A methionine at the end of a strand is the landmark of this site on the target, hydroquinone glucosyltransferase from Sesamum. An 82-residue minibinder lies along that strand and against the nearby helices. Every structure and binding outcome here is a computed prediction, with no experimental measurement behind it.

Target: MEATQRSQRPHHIALLPPPTFLGHLIPFIELAKKLVFHHNCTITLIIPDDGSSMKTQKSLLQGLPTTVNTVFLPPVSTDDLPEKASAELLVSVRLTRSFPALRDALTSLKELGTPAAILVVDLFAIDAIDIAKQFGIPAYFSM

Starting binder: MSEETKEFYKHIKNKALEYIKEHAEKGKEVVVIFLIDEDESEYFKEQKKKLLEIKDELKKFAKEKYGLKGKKFFFFFYFSSN

Predicted complex (target, then binder):
């Protein structure tokens, strides 16, 4: 294998906040900025459906460096859940039902020639480390 | 706190403990990223309290069972939204 300075890519990092409140997304946005600024990384921020229009999330993501790409995973159904389902159950169910789309997003990165070198997941999304294992990539979790 | 909510926090804690165990027993580096935002406590005060309890349990488990401590175990990104 040979790499030249002209063809060498920065390390690409996938970040996975949970399908939940802004309090978990905002720290991931800050992490993305620090990784880009300090470590010459490119980022894909993978945002699962949280059952909302995602207007606020999209507003927060404006102004990010061009080295931070965002991918919004498609909505998933929760119609089979009780009306009184807790926020935690909704997070768990939305995450798990988004795993096929998460796999598709990681596969797309590989097909584009920018495979994720690592996956960083929020603790609320920790079940996704099993997906990272399927791709043979290291996972870290944040909290 | 409902039983449903208790089971969620138990599950994510157990998954994190399994991660630490698996990596430590294989001689791999164990890295946990801690993201701190002090100004968001009002919206997520109960969640933050529970997450800090889990953090302390994970630190204790890693230190006592595998001798993992300091920056080799935790990376802290301190930021202020104020």
């Amino acid at each position: 294998m040979e790499a030249t300075q002209r063809s060498q890519r920065p390390h690409h990092i996938a970040l996975l906040p949970p399908p939940t409140f802004l309090g978990h997304l905002i720290p991931f946005i800050e992490l993305a900025k620090k990784l880009v600024f300090h470590h010459n990384c490119t980022i894909t921020l993978i945002i699962p459906d949280d059952g909302s229009s995602m207007k606020t999330q999209k507003s927060l993501l404006q102004g990010l460096p061009t080295t931070v790409n965002t991918v919004f995973l498609p909505p998933v159904s929760t119609d089979d859940l009780p009306e009184k389902a807790s926020a935690e159950l909704l997070v768990s169910v939305r995450l798990t039902r988004s795993f096929p789309a998460l796999r598709d997003a990681l596969t797309s990165l590989k097909e584009l020639g920018t495979p994720a070198a690592i996956l960083v997941v929020d603790l609320f999304a920790i079940d996704a480390i099993d997906i990272a294992k399927q791709f043979g990539i290291p996972a870290y979790f944040s909290m | 706190m409902s039983e449903e909510t208790k089971e969620f926090y138990k599950h994510i804690k157990n998954k994190a403990l399994e991660y630490i165990k698996e990596h430590a027993e294989k001689g791999k580096e164990v890295v946990v990223i801690f993201l701190i935002d002090e100004d968001e406590s009002e919206y997520f005060k109960e969640q933050k309290k529970k997450l800090l309890e889990i953090k302390d349990e994970l630190k204790k488990f890693a230190k006592e069972k595998y001798g993992l401590k300091g920056k080799k175990f935790f990376f802290f990104f301190y930021f202020s939204s104020n």

Mutations are always in the binder. Each variant is built from and compared with the baseline, the best design so far.

## Variant 1

If Tyr9Arg and Phe44Tyr were made, would you expect a stronger or weaker binder?

Prediction: Much weaker.

The model cannot place this variant reliably. In the baseline, Tyr9 in the first helix rests on target Glu88 and Phe124, and loop residue Phe44 meets target Gly23. Trading the ring at position 9 for a charge may be costly, but neither mutation is tested alone.

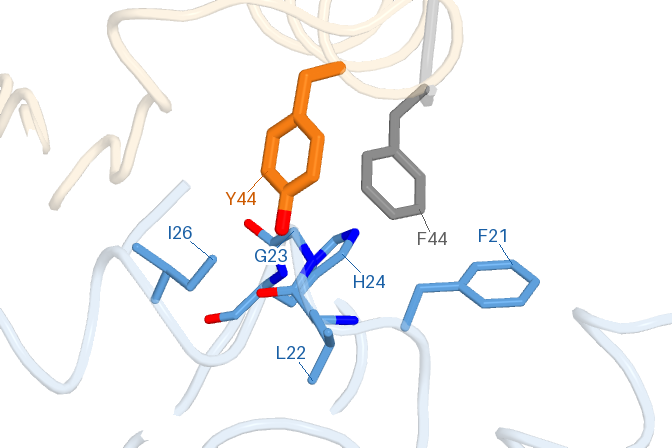
Phe44Tyr near target Gly23 and His24, overlaid on the baseline pose, with the old side chain gray, the new one orange and target residues blue. These views use one predicted model apiece and draw its polar contacts as dashes; the text follows the consensus of the predictions, so the two can differ.

## Variant 2

Which better describes the variant with Phe8Tyr, Ile12Ser, Leu51Ile and Phe79Tyr: stronger than the baseline, or weaker?

Prediction: A weaker binder.

Ile12 covers target Leu123, Phe124 and Ile126, whereas the small, polar serine reaches only Leu123. The other three positions keep their partners, with Tyr8 adding target Ser92 and Ile51 adding target Met143. Lost hydrophobic cover at position 12 is a plausible cause.

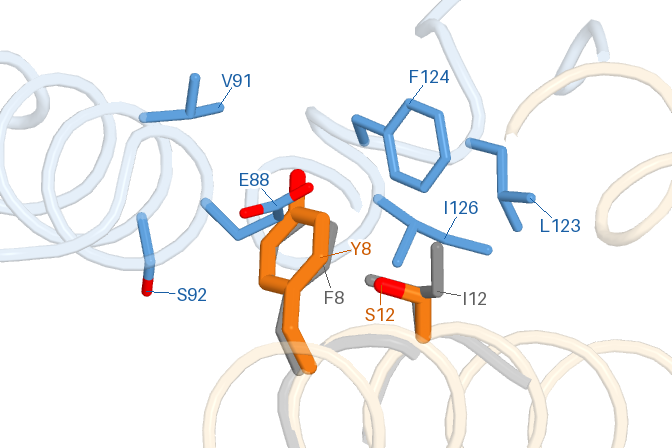
Phe8Tyr and Ile12Ser beside target Glu88, Ser92, Leu123 and Phe124.

## Variant 3

If Phe8Met, Ala16Leu, Phe44Tyr and Leu51Val were the only differences, would binding remain the same?

Prediction: No, it would decrease.

Leu16 reaches beyond target Phe141 to Leu123 and Ile126, and Tyr44 hydrogen-bonds to the target's Gly23 backbone. Met8 keeps its partners, but Val51 trades target Phe124 for Leu123 and Met143. Binder residues Glu4, Ile33 and Ile54 each lose a contact, so the new bulk may disturb the fit.

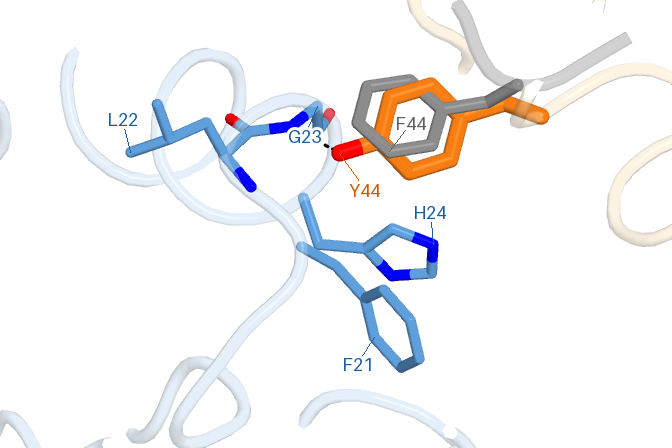
Phe44Tyr beside target Gly23 and His24.

## Variant 4

Is binding increased, decreased or unchanged by Ala16Asp, Ile33Val, Leu35Asn and Ile54Ser?

Prediction: Greatly decreased.

No dependable pose emerges. In the baseline, Ile33 and Leu35 pair with the target strand through backbone hydrogen bonds, while Ala16 touches target Phe141 and Ile54 touches Met143. Three polar replacements probably suit this oily surface poorly.

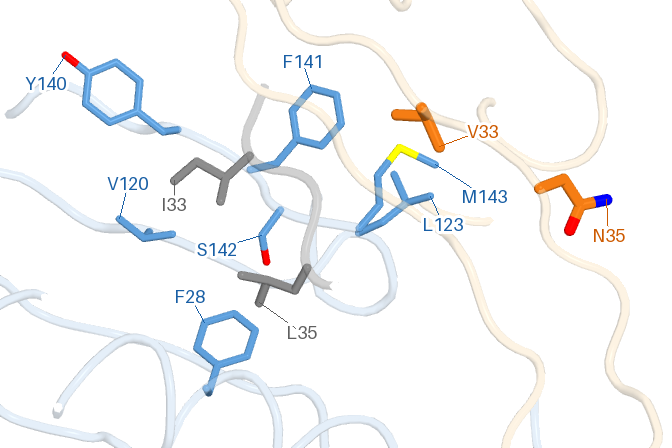
Leu35Asn and Ile33Val overlaid on the baseline pose, near target Phe28, Phe141 and Met143.

## Variant 5

Would swapping the baseline for the Ile12Leu and Lys15Arg variant improve our hit?

Prediction: Yes, an improvement.

Lys15 forms a salt bridge with target Asp130, while arginine bridges both Asp127 and Asp130. Its broad charged group may explain the gain, though the mutations come together. Arg15 gives up target Ile129, and Leu12 keeps target Leu123 and Phe124 but releases Ile126. Both mutations enter the baseline.

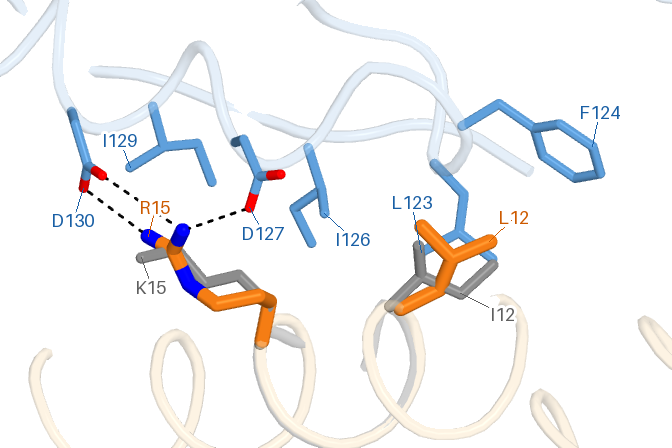
Lys15Arg and Ile12Leu beside target Leu123, Phe124, Asp127 and Asp130.

## Variant 6

With Arg15Leu and Leu51Ala, would you expect a stronger or weaker binder?

Prediction: Far weaker.

The binder's position becomes uncertain. Leucine cannot form Arg15's two salt bridges, and alanine offers little to replace Leu51, in the second helix, against target Phe124 and Met143. Either loss could matter.

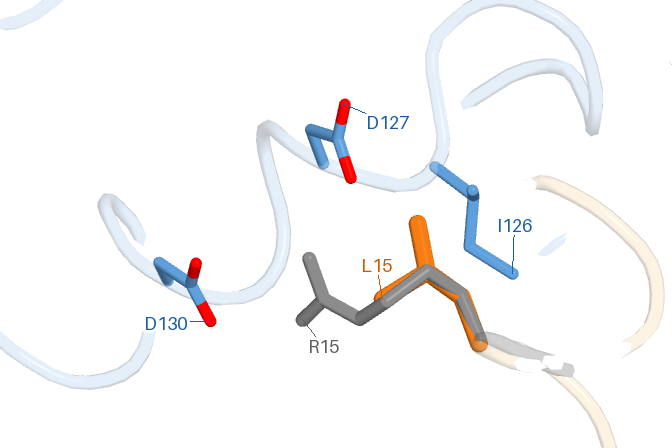
Arg15Leu overlaid on the baseline pose, near target Ile126, Asp127 and Asp130.

## Variant 7

Which better describes the Tyr43Arg variant: a stronger binder or a weaker one?

Prediction: Neither; it binds about equally.

Tyr43, in a loop, leans on target Gly23, while arginine finds no lasting partner. That contact appears dispensable. The baseline stays as it is.

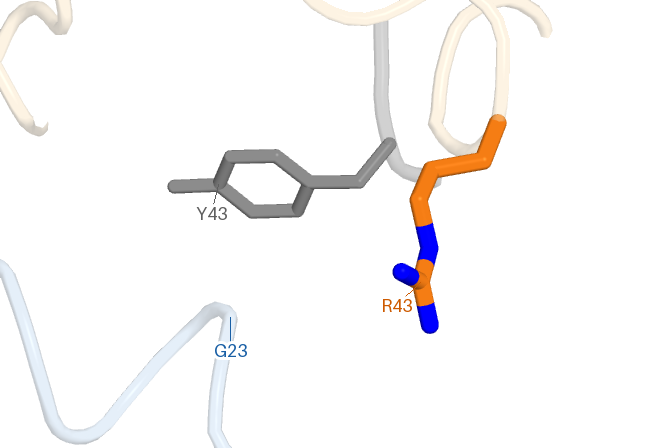
Tyr43Arg near target Gly23.

## Variant 8

If only Phe8Tyr and Ala16Ile differed from the baseline, would binding stay the same?

Prediction: No, it would fall sharply.

Tyr8 again adds target Ser92, and Ile16 adds target Leu123 and Ile126. Elsewhere contacts shift, with binder Leu58 leaving target Phe141 and binder Glu29 losing its hydrogen bond to target Tyr140. As in variant 3, a larger residue at 16 may crowd the interface, though the hydroxyl at 8 could also contribute.

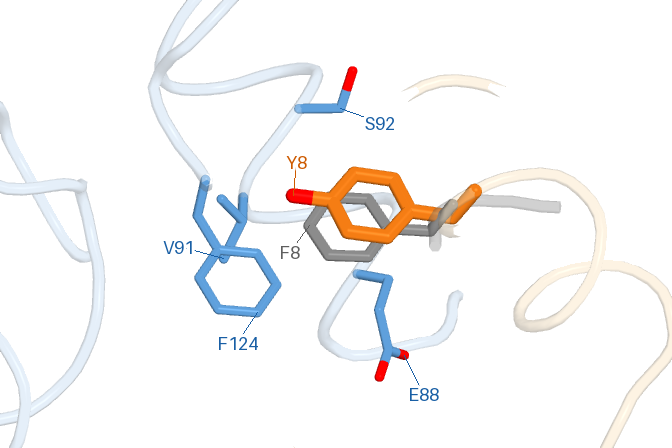
Phe8Tyr beside target Glu88, Val91, Ser92 and Phe124.

## Variant 9

Would you classify binding with Val32Phe as increased, decreased or unchanged?

Prediction: Decreased.

Both side chains touch target Phe141 from the binder's first strand. Among other shifts, binder Leu51 loses target Met143 and Leu58 loses target Phe141, suggesting that the ring displaces its neighbours.

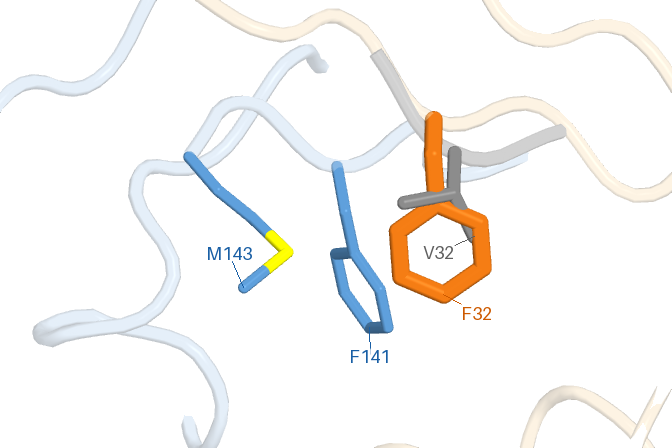
Val32Phe near target Phe141 and Met143.

## Variant 10

Would adopting Thr5Ala, Val32Ile, Tyr43Arg and Gln47Glu improve our hit?

Prediction: Yes, it is a step forward.

Ile32 adds target Met143 to its Phe141 contact, and binder Val31 gains a backbone hydrogen bond to that phenylalanine. Ala5 still touches target Glu88, Glu47 retains the hydrogen bond to target His24, and Arg43 has no steady partner. A snugger strand pairing may help, but credit cannot be assigned. All four are carried forward.

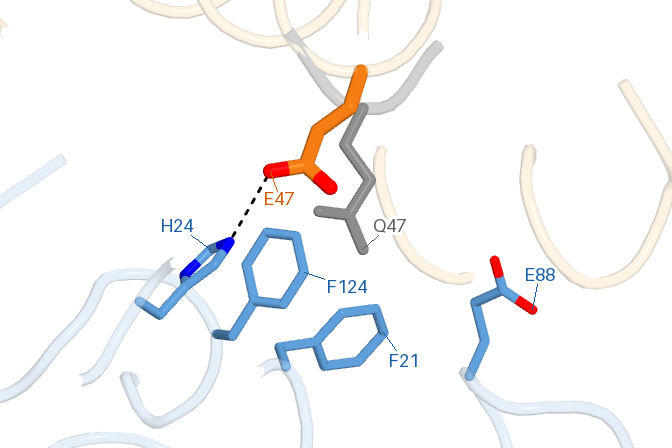
Gln47Glu beside target His24 and Phe124.

## Variant 11

If His11Arg, Tyr19Ile, Leu35Met and Phe77Met were made, would the binder be stronger or weaker?

Prediction: Weaker.

Arg11 turns a hydrogen bond with target Asp127 into a salt bridge, but Ile19 lacks the hydroxyl to keep Tyr19's bond to the target's Ala139 backbone. Met35 trades target Ser142 for Leu31, Met77 loses target Glu30, and binder Val31 loses its backbone bond. These losses probably outweigh the new charge pair.

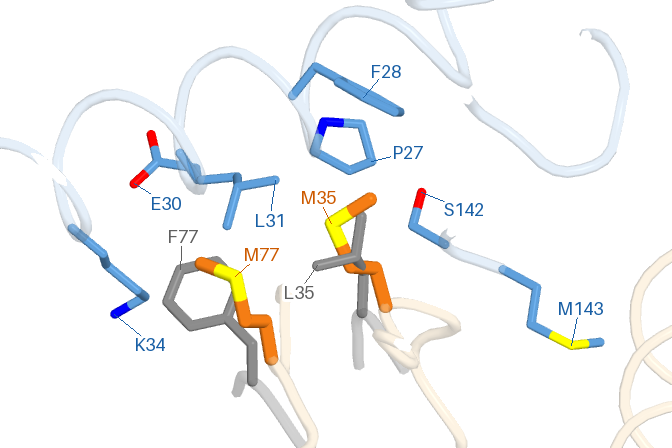
Leu35Met and Phe77Met among target Pro27, Phe28, Leu31 and Lys34.

## Variant 12

Is the His23Lys variant better described as stronger or weaker than the baseline?

Prediction: A stronger binder.

Histidine and lysine both only graze target Ala139 from the first helix, so direct contacts do not explain the gain. Elsewhere, binder Glu4 gains a hydrogen bond to the target's Ser86 backbone, while binder Glu29 and Val31 each lose one. Lys23 joins the baseline.

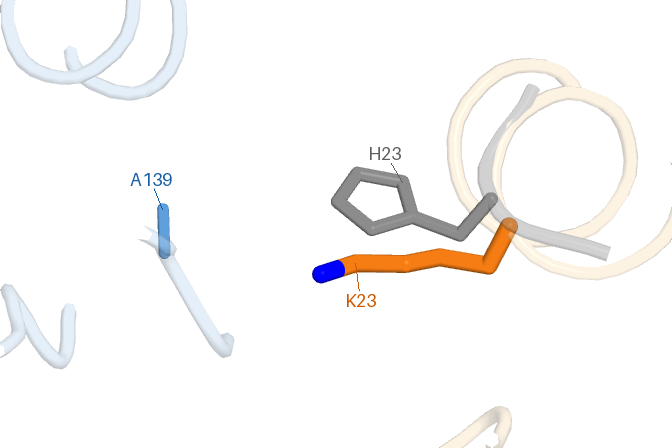
His23Lys near target Ala139.

## Variant 13

Would binding remain the same with Leu51Ile, Ile54Tyr, Lys55Glu and Leu58Ile?

Prediction: No, it would drop steeply.

The model finds no convincing arrangement. All four lie in the second helix, where Leu51 and Ile54 press on target Met143 and the other two only brush the target. A bulky tyrosine, a reversed charge and two beta-branched residues may together unsettle this helix.

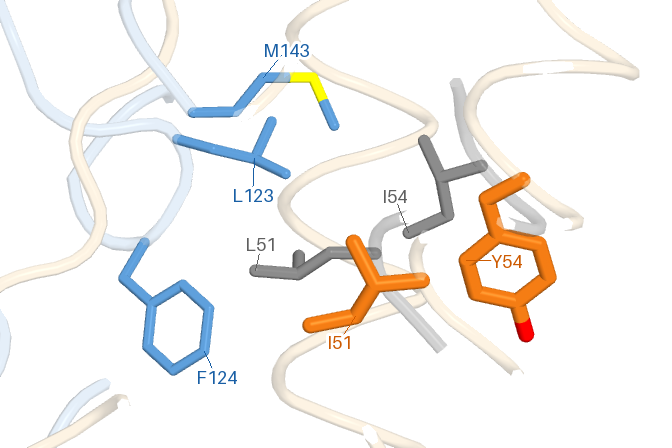
Leu51Ile and Ile54Tyr overlaid on the baseline pose, near target Phe124 and Met143.

## Variant 14

Do Val31Tyr and Asp37Leu leave binding increased, decreased or unchanged?

Prediction: Decreased.

Tyr31 touches target Tyr140 just as valine does. Asp37, in the first strand, has no steady partner, whereas leucine reaches target Ile26 and Pro27. Binder Phe79 loses that proline, so the leucine may be competing for space.

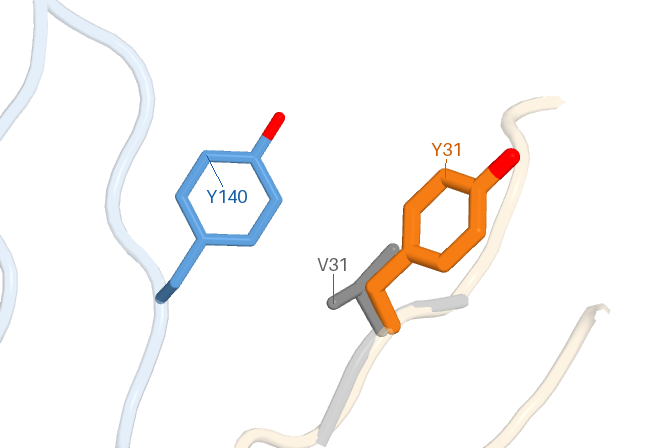
Val31Tyr beside target Tyr140.

## Variant 15

Would switching to Phe8Lys, Phe34Tyr, Lys55Tyr and Phe79Lys improve our hit?

Prediction: No, a setback.

Lys8 hydrogen-bonds to target Ser92 but abandons Val91 and Phe124, and Lys79 gives up target Pro27 and Glu30. Tyr55 settles against target Met143 as Tyr34 withdraws from it. Replacing two well-seated rings with charges is a likely cost.

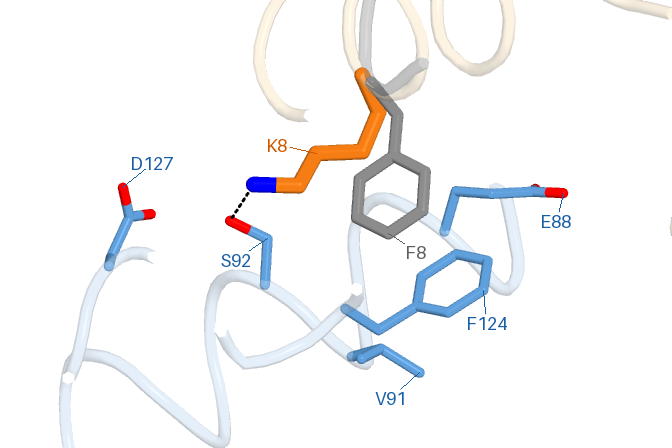
Phe8Lys near target Glu88, Ser92 and Phe124.

## Variant 16

With Asp37Leu alone, would you expect a stronger or weaker binder?

Prediction: Weaker.

Leucine again reaches target Pro27, and this time binder Phe79 keeps its place, so competition cannot be the whole explanation for position 37. The contacts give no clear cause; the aspartate may help the binder's own fold.

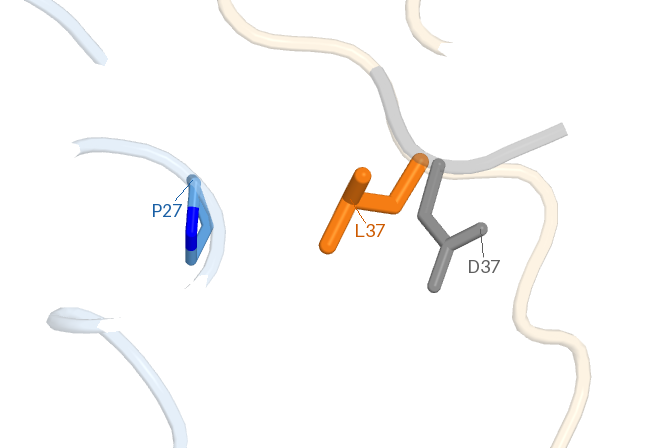
Asp37Leu beside target Pro27.

## The resulting design

The best design is variant 12, with a confidently modelled interface and far better predicted binding than the start. It carries Thr5Ala, Ile12Leu, Lys15Arg, His23Lys, Val32Ile, Tyr43Arg and Gln47Glu.

Final binder: MSEEAKEFYKHLKNRALEYIKEKAEKGKEVVIIFLIDEDESERFKEEKKKLLEIKDELKKFAKEKYGLKGKKFFFFFYFSSN

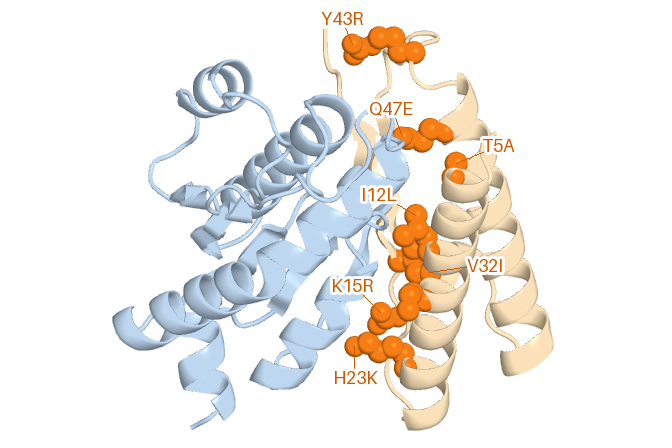
The final complex, with the target pale blue, the binder pale orange and side chains that differ from the start as orange spheres.

## What this target wants

The predictions favor a binder strand that pairs with target Phe141 and Met143, using medium-sized aliphatic side chains at binder positions 32, 33 and 35. Binder Leu51 and Ile54 also cover the methionine, while rings at 77 and 79 meet target Leu31 and Pro27.

Along the binder's first helix, they favor rings at 8 and 9 and leucine at 12 against target Phe124, with a small alanine at 16. Polar groups suit the rim: binder Arg15 bridges target Asp127 and Asp130, Tyr19 bonds to the target's Ala139 backbone, and Glu47 bonds to target His24. Lysine is preferred to histidine at binder position 23, for unclear reasons.

Single mutations argue against phenylalanine at 32 and leucine at 37. Combined mutations suggest, less firmly, avoiding bulk at 16 and polar or charged replacements in the hydrophobic centre. Extra contacts alone do not ensure better predicted binding.